Researcher: The target is the tail terminator from Streptosporangiaceae.

Target sequence: MVDVEALVATWIEANVDNIRGMSETPANLDALVPVAKVRRVGGPYDGFKADRATVDIDVFDSTRDGAIAAALHVQWALHHRFDRSKVGDAVVCRVETLTSPRPLPYDNTGLRRFGATYRITVHSA

Starting nanobody: DVQLVESGGGLVQPGGSLRLSCAASGRGFSRRGMGWFRQAPGKAREFVVAISKVGDTDDAVSLEGRFTISRDNAKNTVYLQINSLRPEDTAVYYCASLRPFSFIEELYLSLADYWGQGTLVTVSS

In silico complex, binder last:
Amino acid sequence: MVDVEALVATWIEANVDNIRGMSETPANLDALVPVAKVRRVGGPYDGFKADRATVDIDVFDSTRDGAIAAALHVQWALHHRFDRSKVGDAVVCRVETLTSPRPLPYDNTGLRRFGATYRITVHSA
Amino acid sequence: DVQLVESGGGLVQPGGSLRLSCAASGRGFSRRGMGWFRQAPGKAREFVVAISKVGDTDDAVSLEGRFTISRDNAKNTVYLQINSLRPEDTAVYYCASLRPFSFIEELYLSLADYWGQGTLVTVSS
Repeated sequence: MVDVEALVATWIEANVDNIRGMSETPANLDALVPVAKVRRVGGPYDGFKADRATVDIDVFDSTRDGAIAAALHVQWALHHRFDRSKVGDAVVCRVETLTSPRPLPYDNTGLRRFGATYRITVHSA
Repeated sequence: DVQLVESGGGLVQPGGSLRLSCAASGRGFSRRGMGWFRQAPGKAREFVVAISKVGDTDDAVSLEGRFTISRDNAKNTVYLQINSLRPEDTAVYYCASLRPFSFIEELYLSLADYWGQGTLVTVSS
């Protein structure tokens, strides 16, 4: 079984401009933005080869324009470069957007947060 | 902290072509998207073309594909190829680094954080 959070966070950081990928938001988040936080929120594993993970990706930045721009670039990159690719020992079979990036509240009012939800189907070798 | 220096501007005839260069120094060029903007006399600065760190490009629809951006990461240089030059292309052309990158034409001006000094292109018969 593939650690989908780490797979996606590492891939985003390597392939999307000027963004850090993480599974947890650290205390100094405002010093690190733009940040993509990747969290698996469910999705079935077929017990055989396919893991159909449901993944929330929240993008943080200090401005609205920065946050939505980065969030939409992440969405674009997932569909155009991550989909149907091989990343290490994992094969990314399919990327689906379940919910497109939308503004979400965040306690630190100096930050802007845009969240999206994807289905990412991964086959381990 | 990226420093940017444009070159290659000059006087050209309508229908001609011109190639502008943008030399980058400092840290972070390879992690950032880059863009070209222009400002005609008496007008606001406007987006022309952009390129992501991995080479994906976006261009202003109104410019009808006459402007092509490229980058050479080994030389820390971005290029703008301008074809089929028209008198209305007369402007100061600016290179800029993009804090994040997106495929949203209306956001690029607000996403630019480091700017070059500009290079003048004059198109006249």

Modeller: All structures and binding effects here are computed, not measured.

Researcher: Numbering sequentially along each chain, the first round changes the nanobody by K53N/D56M/S110R. In CDR2, Lys53 hydrogen-bonds to the backbone of target Glu13, Ala14 and Val16, while Asp56 packs against target Trp76 and pairs with Arg81. In CDR3, Ser110 hydrogen-bonds to target Asp65. Is predicted binding diminished?

Modeller: Yes, greatly, and no reliable pose emerges. Losing both CDR2 charges may matter, though no change is isolated.

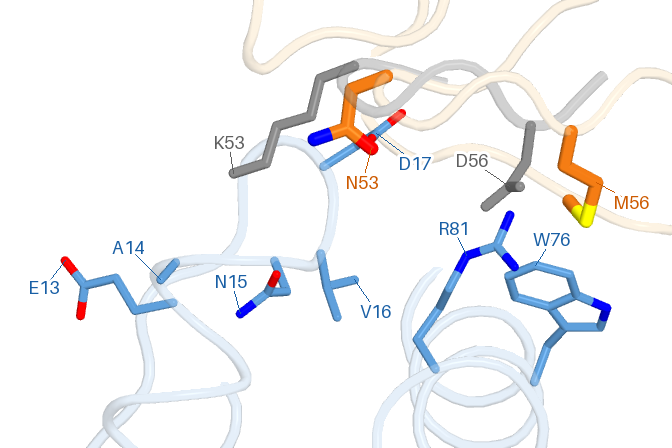
K53N/D56M near target Glu13 to Asp17, Trp76 and Arg81, with old side chains gray, new ones orange and target residues blue. Each close-up shows one of several predicted models, with close polar atoms joined by dashes; a bond that most other predictions lack is treated as absent in the text.

Researcher: Next is K53R/V54L/S110K, where Val54 rests against target Arg81. Is the prediction better, worse or a tie?

Modeller: Better, making this the running best. Arg53 keeps the backbone bonds, Leu54 also reaches target Asn15, and Lys110 forms a salt bridge with Asp65. Binder Arg31 and Arg32 gain contacts with target Ile19 and Asn18, respectively. Arginine, like lysine, plausibly suits the exposed carbonyls at a helix end.

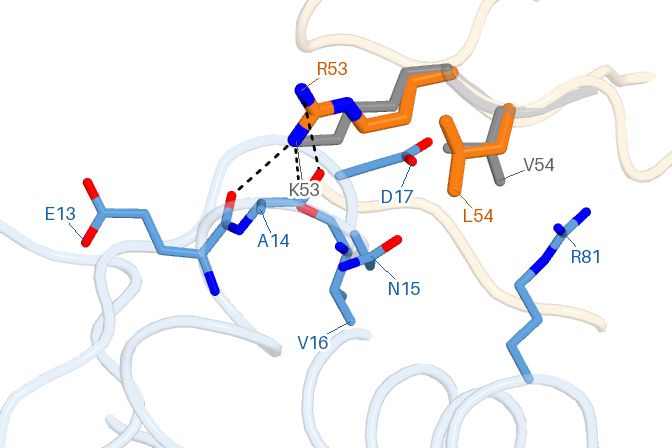
K53R/V54L beside target Glu13 to Asp17 and Arg81.

Researcher: In G33T/D56E/L111F, the backbone of CDR1's Gly33 bonds to target Asp17, and CDR3's Leu111 touches target Ala69. Is this a predicted improvement or regression?

Modeller: A large regression, with no dependable pose. Glu56 keeps the charge, so its extra length or the bulk added elsewhere may be responsible.

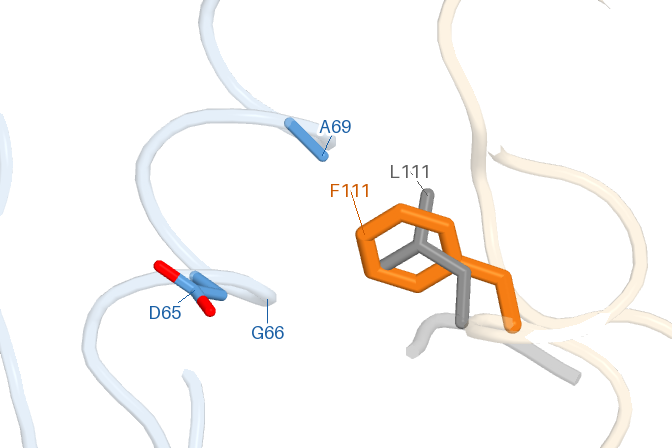
L111F near target Asp65, Gly66 and Ala69.

Researcher: S52N/L54I/D56S alters CDR2, including Ser52, which grazes target Asp17 and His73. Does modelled binding fall?

Modeller: Yes, sharply, leaving the placement uncertain. Serine cannot replace the salt bridge to target Arg81, which is one possible cause.

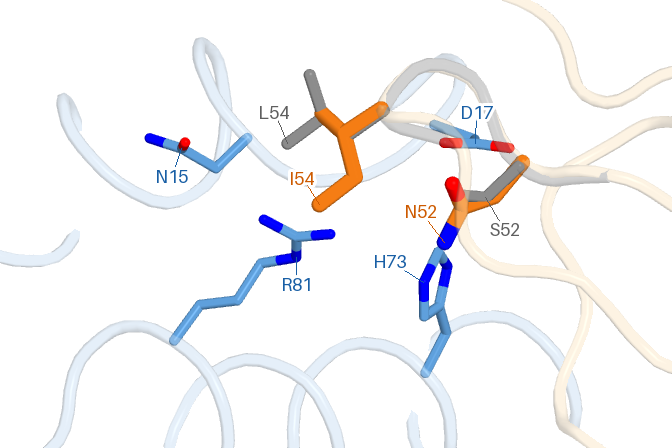
S52N/L54I laid onto the earlier pose, near target Asn15, Asp17, His73 and Arg81.

Researcher: S52G/D56G/R99N includes CDR3's Arg99, which pairs with target Asp61, packs against Pro34 and bonds to Asn18 through its backbone. How would you tag the prediction?

Modeller: Far worse, without a credible pose. Two salt-bridging side chains go, and the glycines may loosen CDR2.

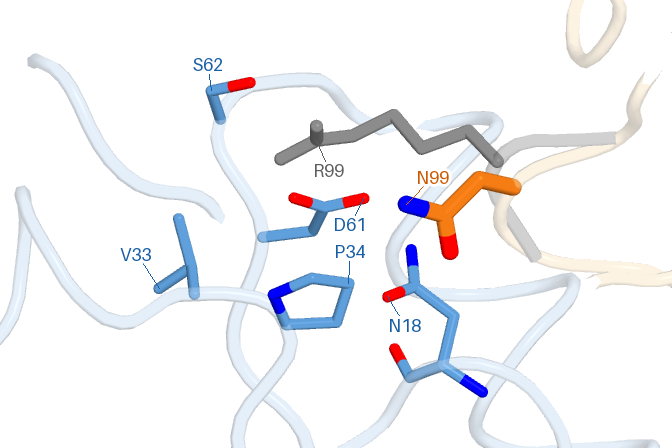
R99N laid onto the earlier pose, near target Asn18, Pro34 and Asp61.

Researcher: R53K/L54V restores the starting residues facing target Glu13 to Asp17 and Arg81. Does the prediction improve or regress?

Modeller: It regresses. Lys53 retains the backbone bonds, but Val54 no longer reaches target Asn15. Binder Arg31 loses its hydrogen bond to target Ile19, as does binder Phe101 with His73. The arginine and leucine pair seems to help in this setting.

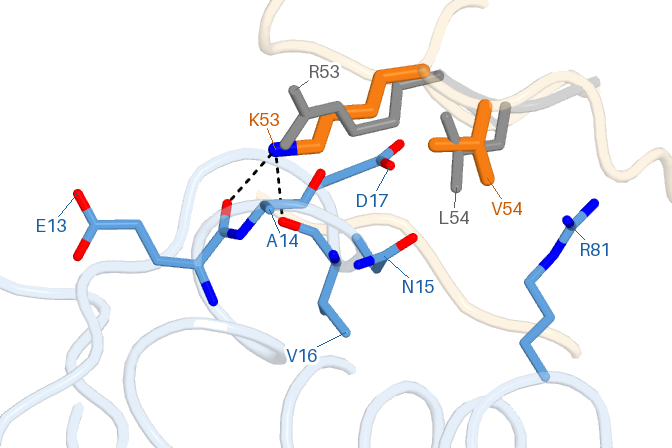
R53K/L54V beside target Glu13 to Asp17 and Arg81.

Researcher: R53Y/S102I/K110H replaces Arg53 at the target's helix end, CDR3's Ser102 against target Ala69, and Lys110 opposite Asp65. Is binding expected to weaken?

Modeller: Yes, by a lot, and no pose is convincing. Tyrosine probably cannot engage several carbonyls at once, and isoleucine may crowd the target's Ala69 helix.

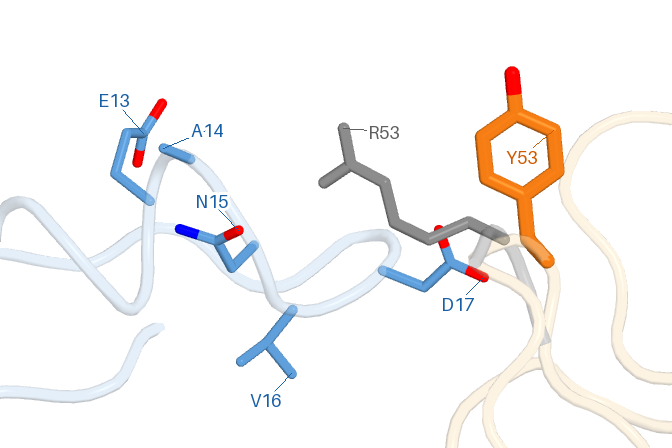
R53Y near target Glu13 to Asp17.

Researcher: With R31M/R53S/D56T, CDR1's Arg31 bonds to the backbone of target Asn18 and Ile19. Better, worse or level in the model?

Modeller: Much worse, with no trustworthy placement. Ser53 is likely too short for the target's carbonyls, and Thr56 has no charge to offer Arg81.

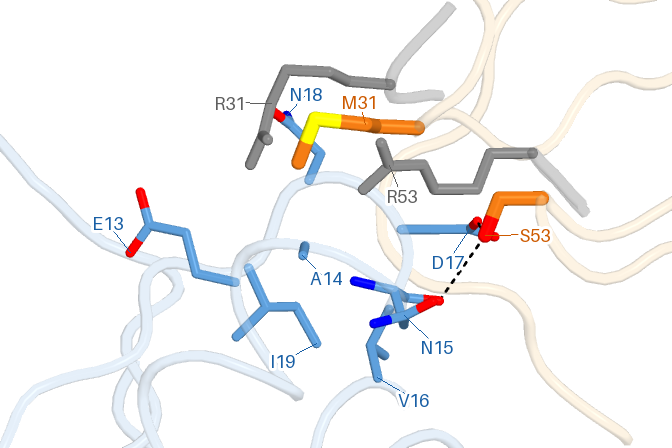
R53S/R31M near target Glu13 to Ile19.

Researcher: R99K/S102W/K110D changes the residues facing target Asp61, Ala69 and Asp65, respectively. A computed gain or a setback?

Modeller: A major setback, and the pose is unresolved. Asp110 could repel target Asp65, and tryptophan may not fit, so lysine at 99 cannot be judged separately.

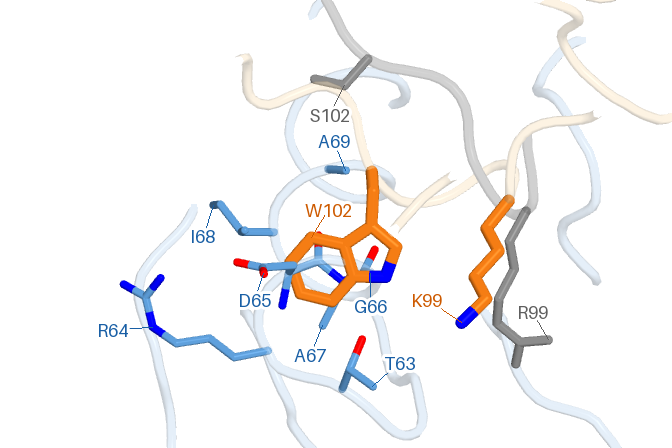
R99K/S102W laid onto the earlier pose, near target Thr63 to Ala69.

Researcher: G33E/L54Y/R99P replaces partners of target Asp17, Arg81 and Asp61, in that order. Is predicted binding reduced?

Modeller: Yes, severely, with no clear pose. Glu33 would bring negative charge toward target Asp17, while Pro99 lacks both a charge and a backbone NH.

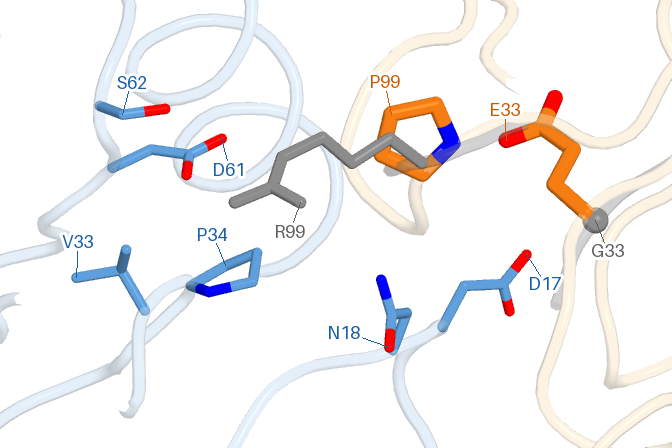
R99P/G33E laid onto the earlier pose, near target Asp17, Asn18, Pro34 and Asp61.

Researcher: R53Y/F101N/S102R includes CDR3's Phe101, which lies against target His73 and bonds to it through the backbone. Which tag does the prediction get?

Modeller: Far worse, and the binder cannot be placed with confidence. Losing the ring against target His73 could hurt, as could tyrosine at 53 or a bulky residue at 102.

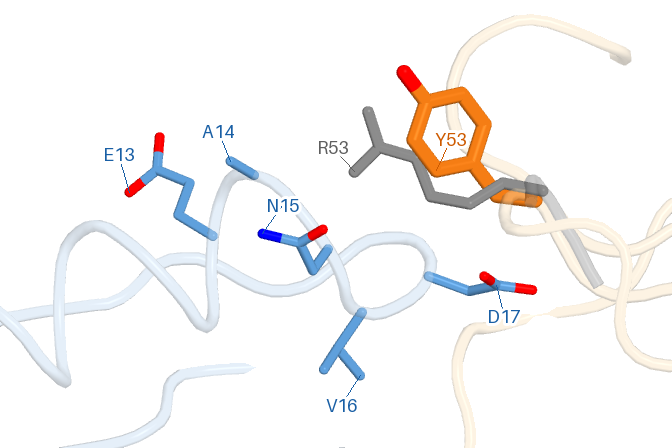
R53Y laid onto the earlier pose, near target Glu13 to Asp17.

Researcher: R53K/L54V/P100A combines the CDR2 reversion with a change at CDR3's Pro100, which sits on target Gly66 and Ala70. Improvement or regression in the model?

Modeller: An improvement, and the new running best. Ala100 packs against target Ala69 and Ala70, and binder Leu107 regains Ala69. Since the reversion alone does worse, P100A earns the credit. A methyl group may let the loop settle more closely on this helix of small residues.

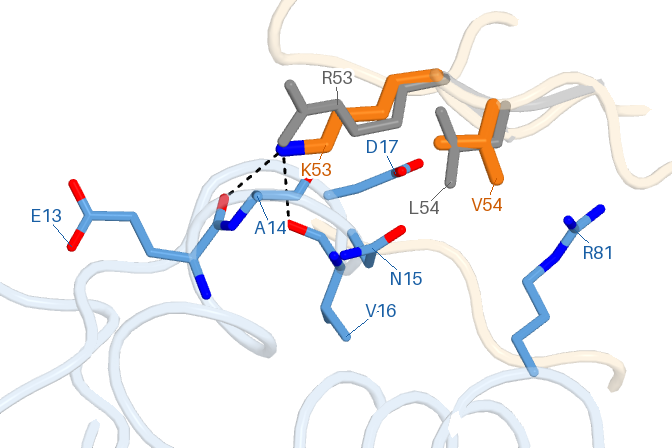
R53K/L54V beside target Glu13 to Asp17 and Arg81.

Researcher: In G33S/F103I, Gly33 bonds to target Asp17 and CDR3's Phe103 leans on target Trp76. Is modelled binding diminished?

Modeller: Yes, greatly. Ser33 adds a hydrogen bond to target Asp17, but Ile103 moves from Trp76 to Leu72. Binder Phe101 loses its bond to target His73, and Ser102 and Leu107 leave Ala69. The aromatic ring may help seat the loop, though its loss is not isolated.

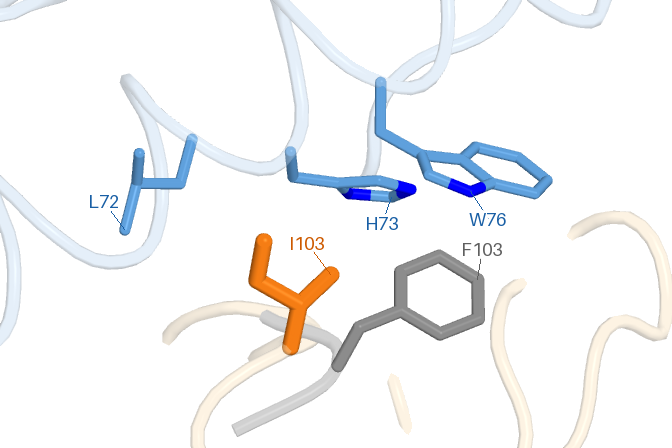
F103I near target Leu72, His73 and Trp76.

Researcher: G33T/F101Y/I104V alters the partners of target Asp17 and His73, plus Ile104, which touches target Leu72. Is it predicted better, worse or tied?

Modeller: Worse. Thr33 adds a bond to target Asp17, but Tyr101 loses the backbone bond to His73, and Val104 makes no lasting contact. Binder Asp56 also comes off target Trp76. The extra polar bond apparently cannot offset these losses.

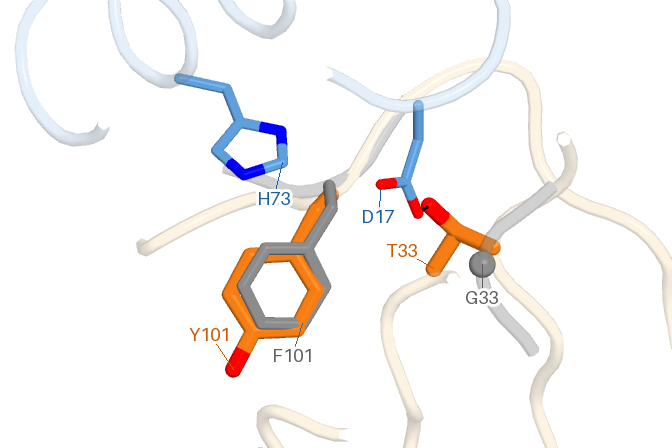
F101Y/G33T beside target Asp17 and His73.

Researcher: S102V/L107W/L111R changes three residues on target Ala69, with Leu107 also touching Asp65. Does computed binding advance or regress?

Modeller: It regresses badly. All three still touch target Ala69, Trp107 reaches Ile68 and Leu72, and Arg111 bonds to Asp65's backbone. However, binder Arg99 loses its salt bridge to target Asp61, and Arg32 leaves Asn18. Added bulk may shift the binder off those contacts.

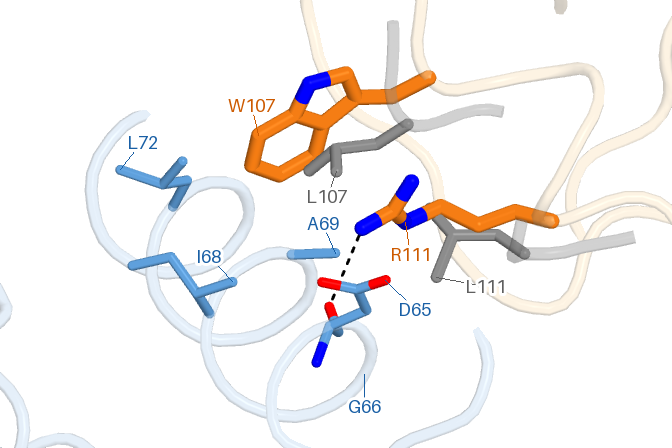
L107W/L111R near target Asp65, Ile68, Ala69 and Leu72.

Researcher: F103I/K110N/L111Y replaces the residues meeting target Trp76, Asp65 and Ala69. Is binding expected to drop?

Modeller: Yes, steeply. Ile103 and Tyr111 keep their partners, while Asn110 has no stable one. The binder again loses its links from Arg99 to target Asp61 and from Arg32 to Asn18. Both rounds showing this enlarge position 111, which suggests crowding there.

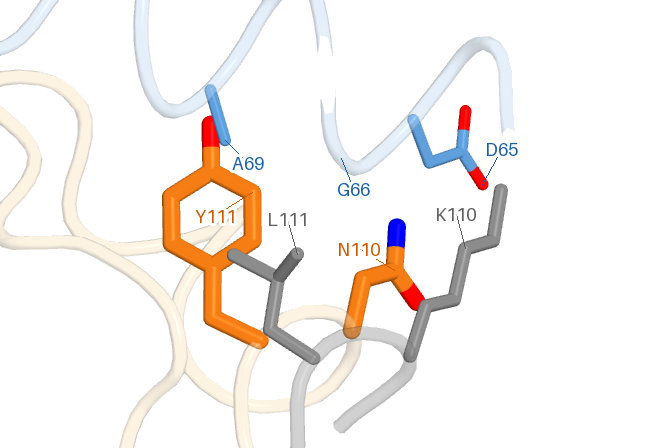
L111Y/K110N near target Asp65, Gly66 and Ala69.

Researcher: In S102P/K110A, Ser102 touches target Ala69 and Lys110 pairs with Asp65. How is this one tagged in the predictions?

Modeller: Better, so it becomes the running best. Pro102 packs against target Ala69 and Leu72, and binder Phe103 gains His73. Ala110 only brushes target Asp65, so that salt bridge appears dispensable. Proline may stiffen the loop while adding a compact nonpolar surface, but the two changes share the credit.

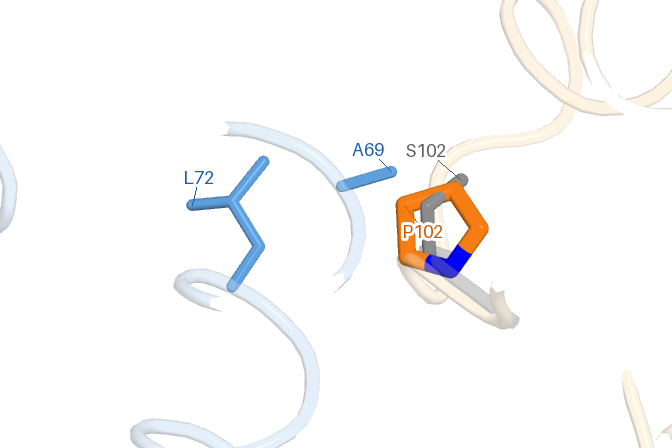
S102P beside target Ala69 and Leu72.

Researcher: R32S/S52R/P102M replaces Arg32 against target Asn18, Ser52 near Asp17 and His73, and Pro102 on Ala69 and Leu72. A predicted improvement or regression?

Modeller: A large regression, with no reliable pose. Arginine may be too big for position 52, and methionine gives up proline's rigidity.

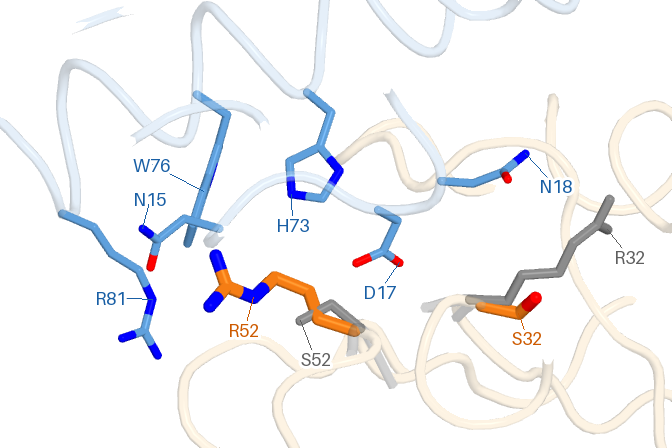
S52R/R32S laid onto the earlier pose, near target Asp17, Asn18, His73 and Trp76.

Researcher: Which design comes out best overall?

Modeller: The S102P/K110A variant, which differs from the start by P100A/S102P/S110A. It has a confident modelled interface and is predicted to bind far better than the starting nanobody.

Final sequence: DVQLVESGGGLVQPGGSLRLSCAASGRGFSRRGMGWFRQAPGKAREFVVAISKVGDTDDAVSLEGRFTISRDNAKNTVYLQINSLRPEDTAVYYCASLRAFPFIEELYLALADYWGQGTLVTVSS

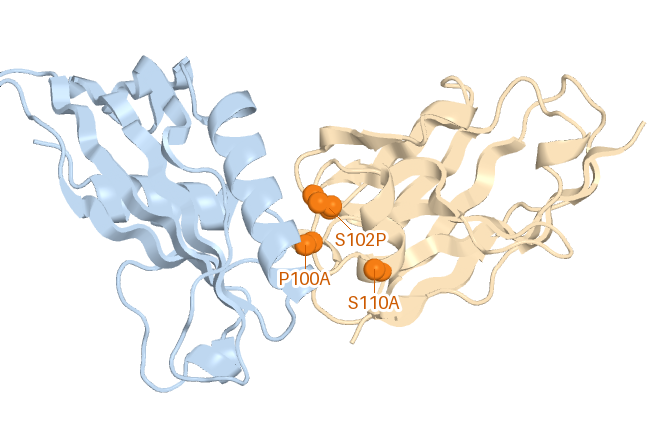
The final complex, with the target pale blue, the binder pale orange and side chains that differ from the start as orange spheres.

Researcher: What does this target want from a binder?

Modeller: The predictions favor lysine or arginine at binder position 53 for the backbone of target Glu13, Ala14 and Val16, with Asp56 for target Arg81 and Arg99 for target Asp61. The backbones of binder Arg31 and Gly33 hold target Asn18 and Asp17. On the target helix around Ala69, they favor compact nonpolar residues, namely the binder's Ala100 and Pro102, with Phe101 and Phe103 covering target His73 and Trp76. Position 110 needs no charge.

They argue against removing the charges at binder positions 53, 56 and 99, replacing either phenylalanine, enlarging 33, 52 or 111, or putting a bulky residue at 102. Those cautions are inferences, because each such change comes bundled with others.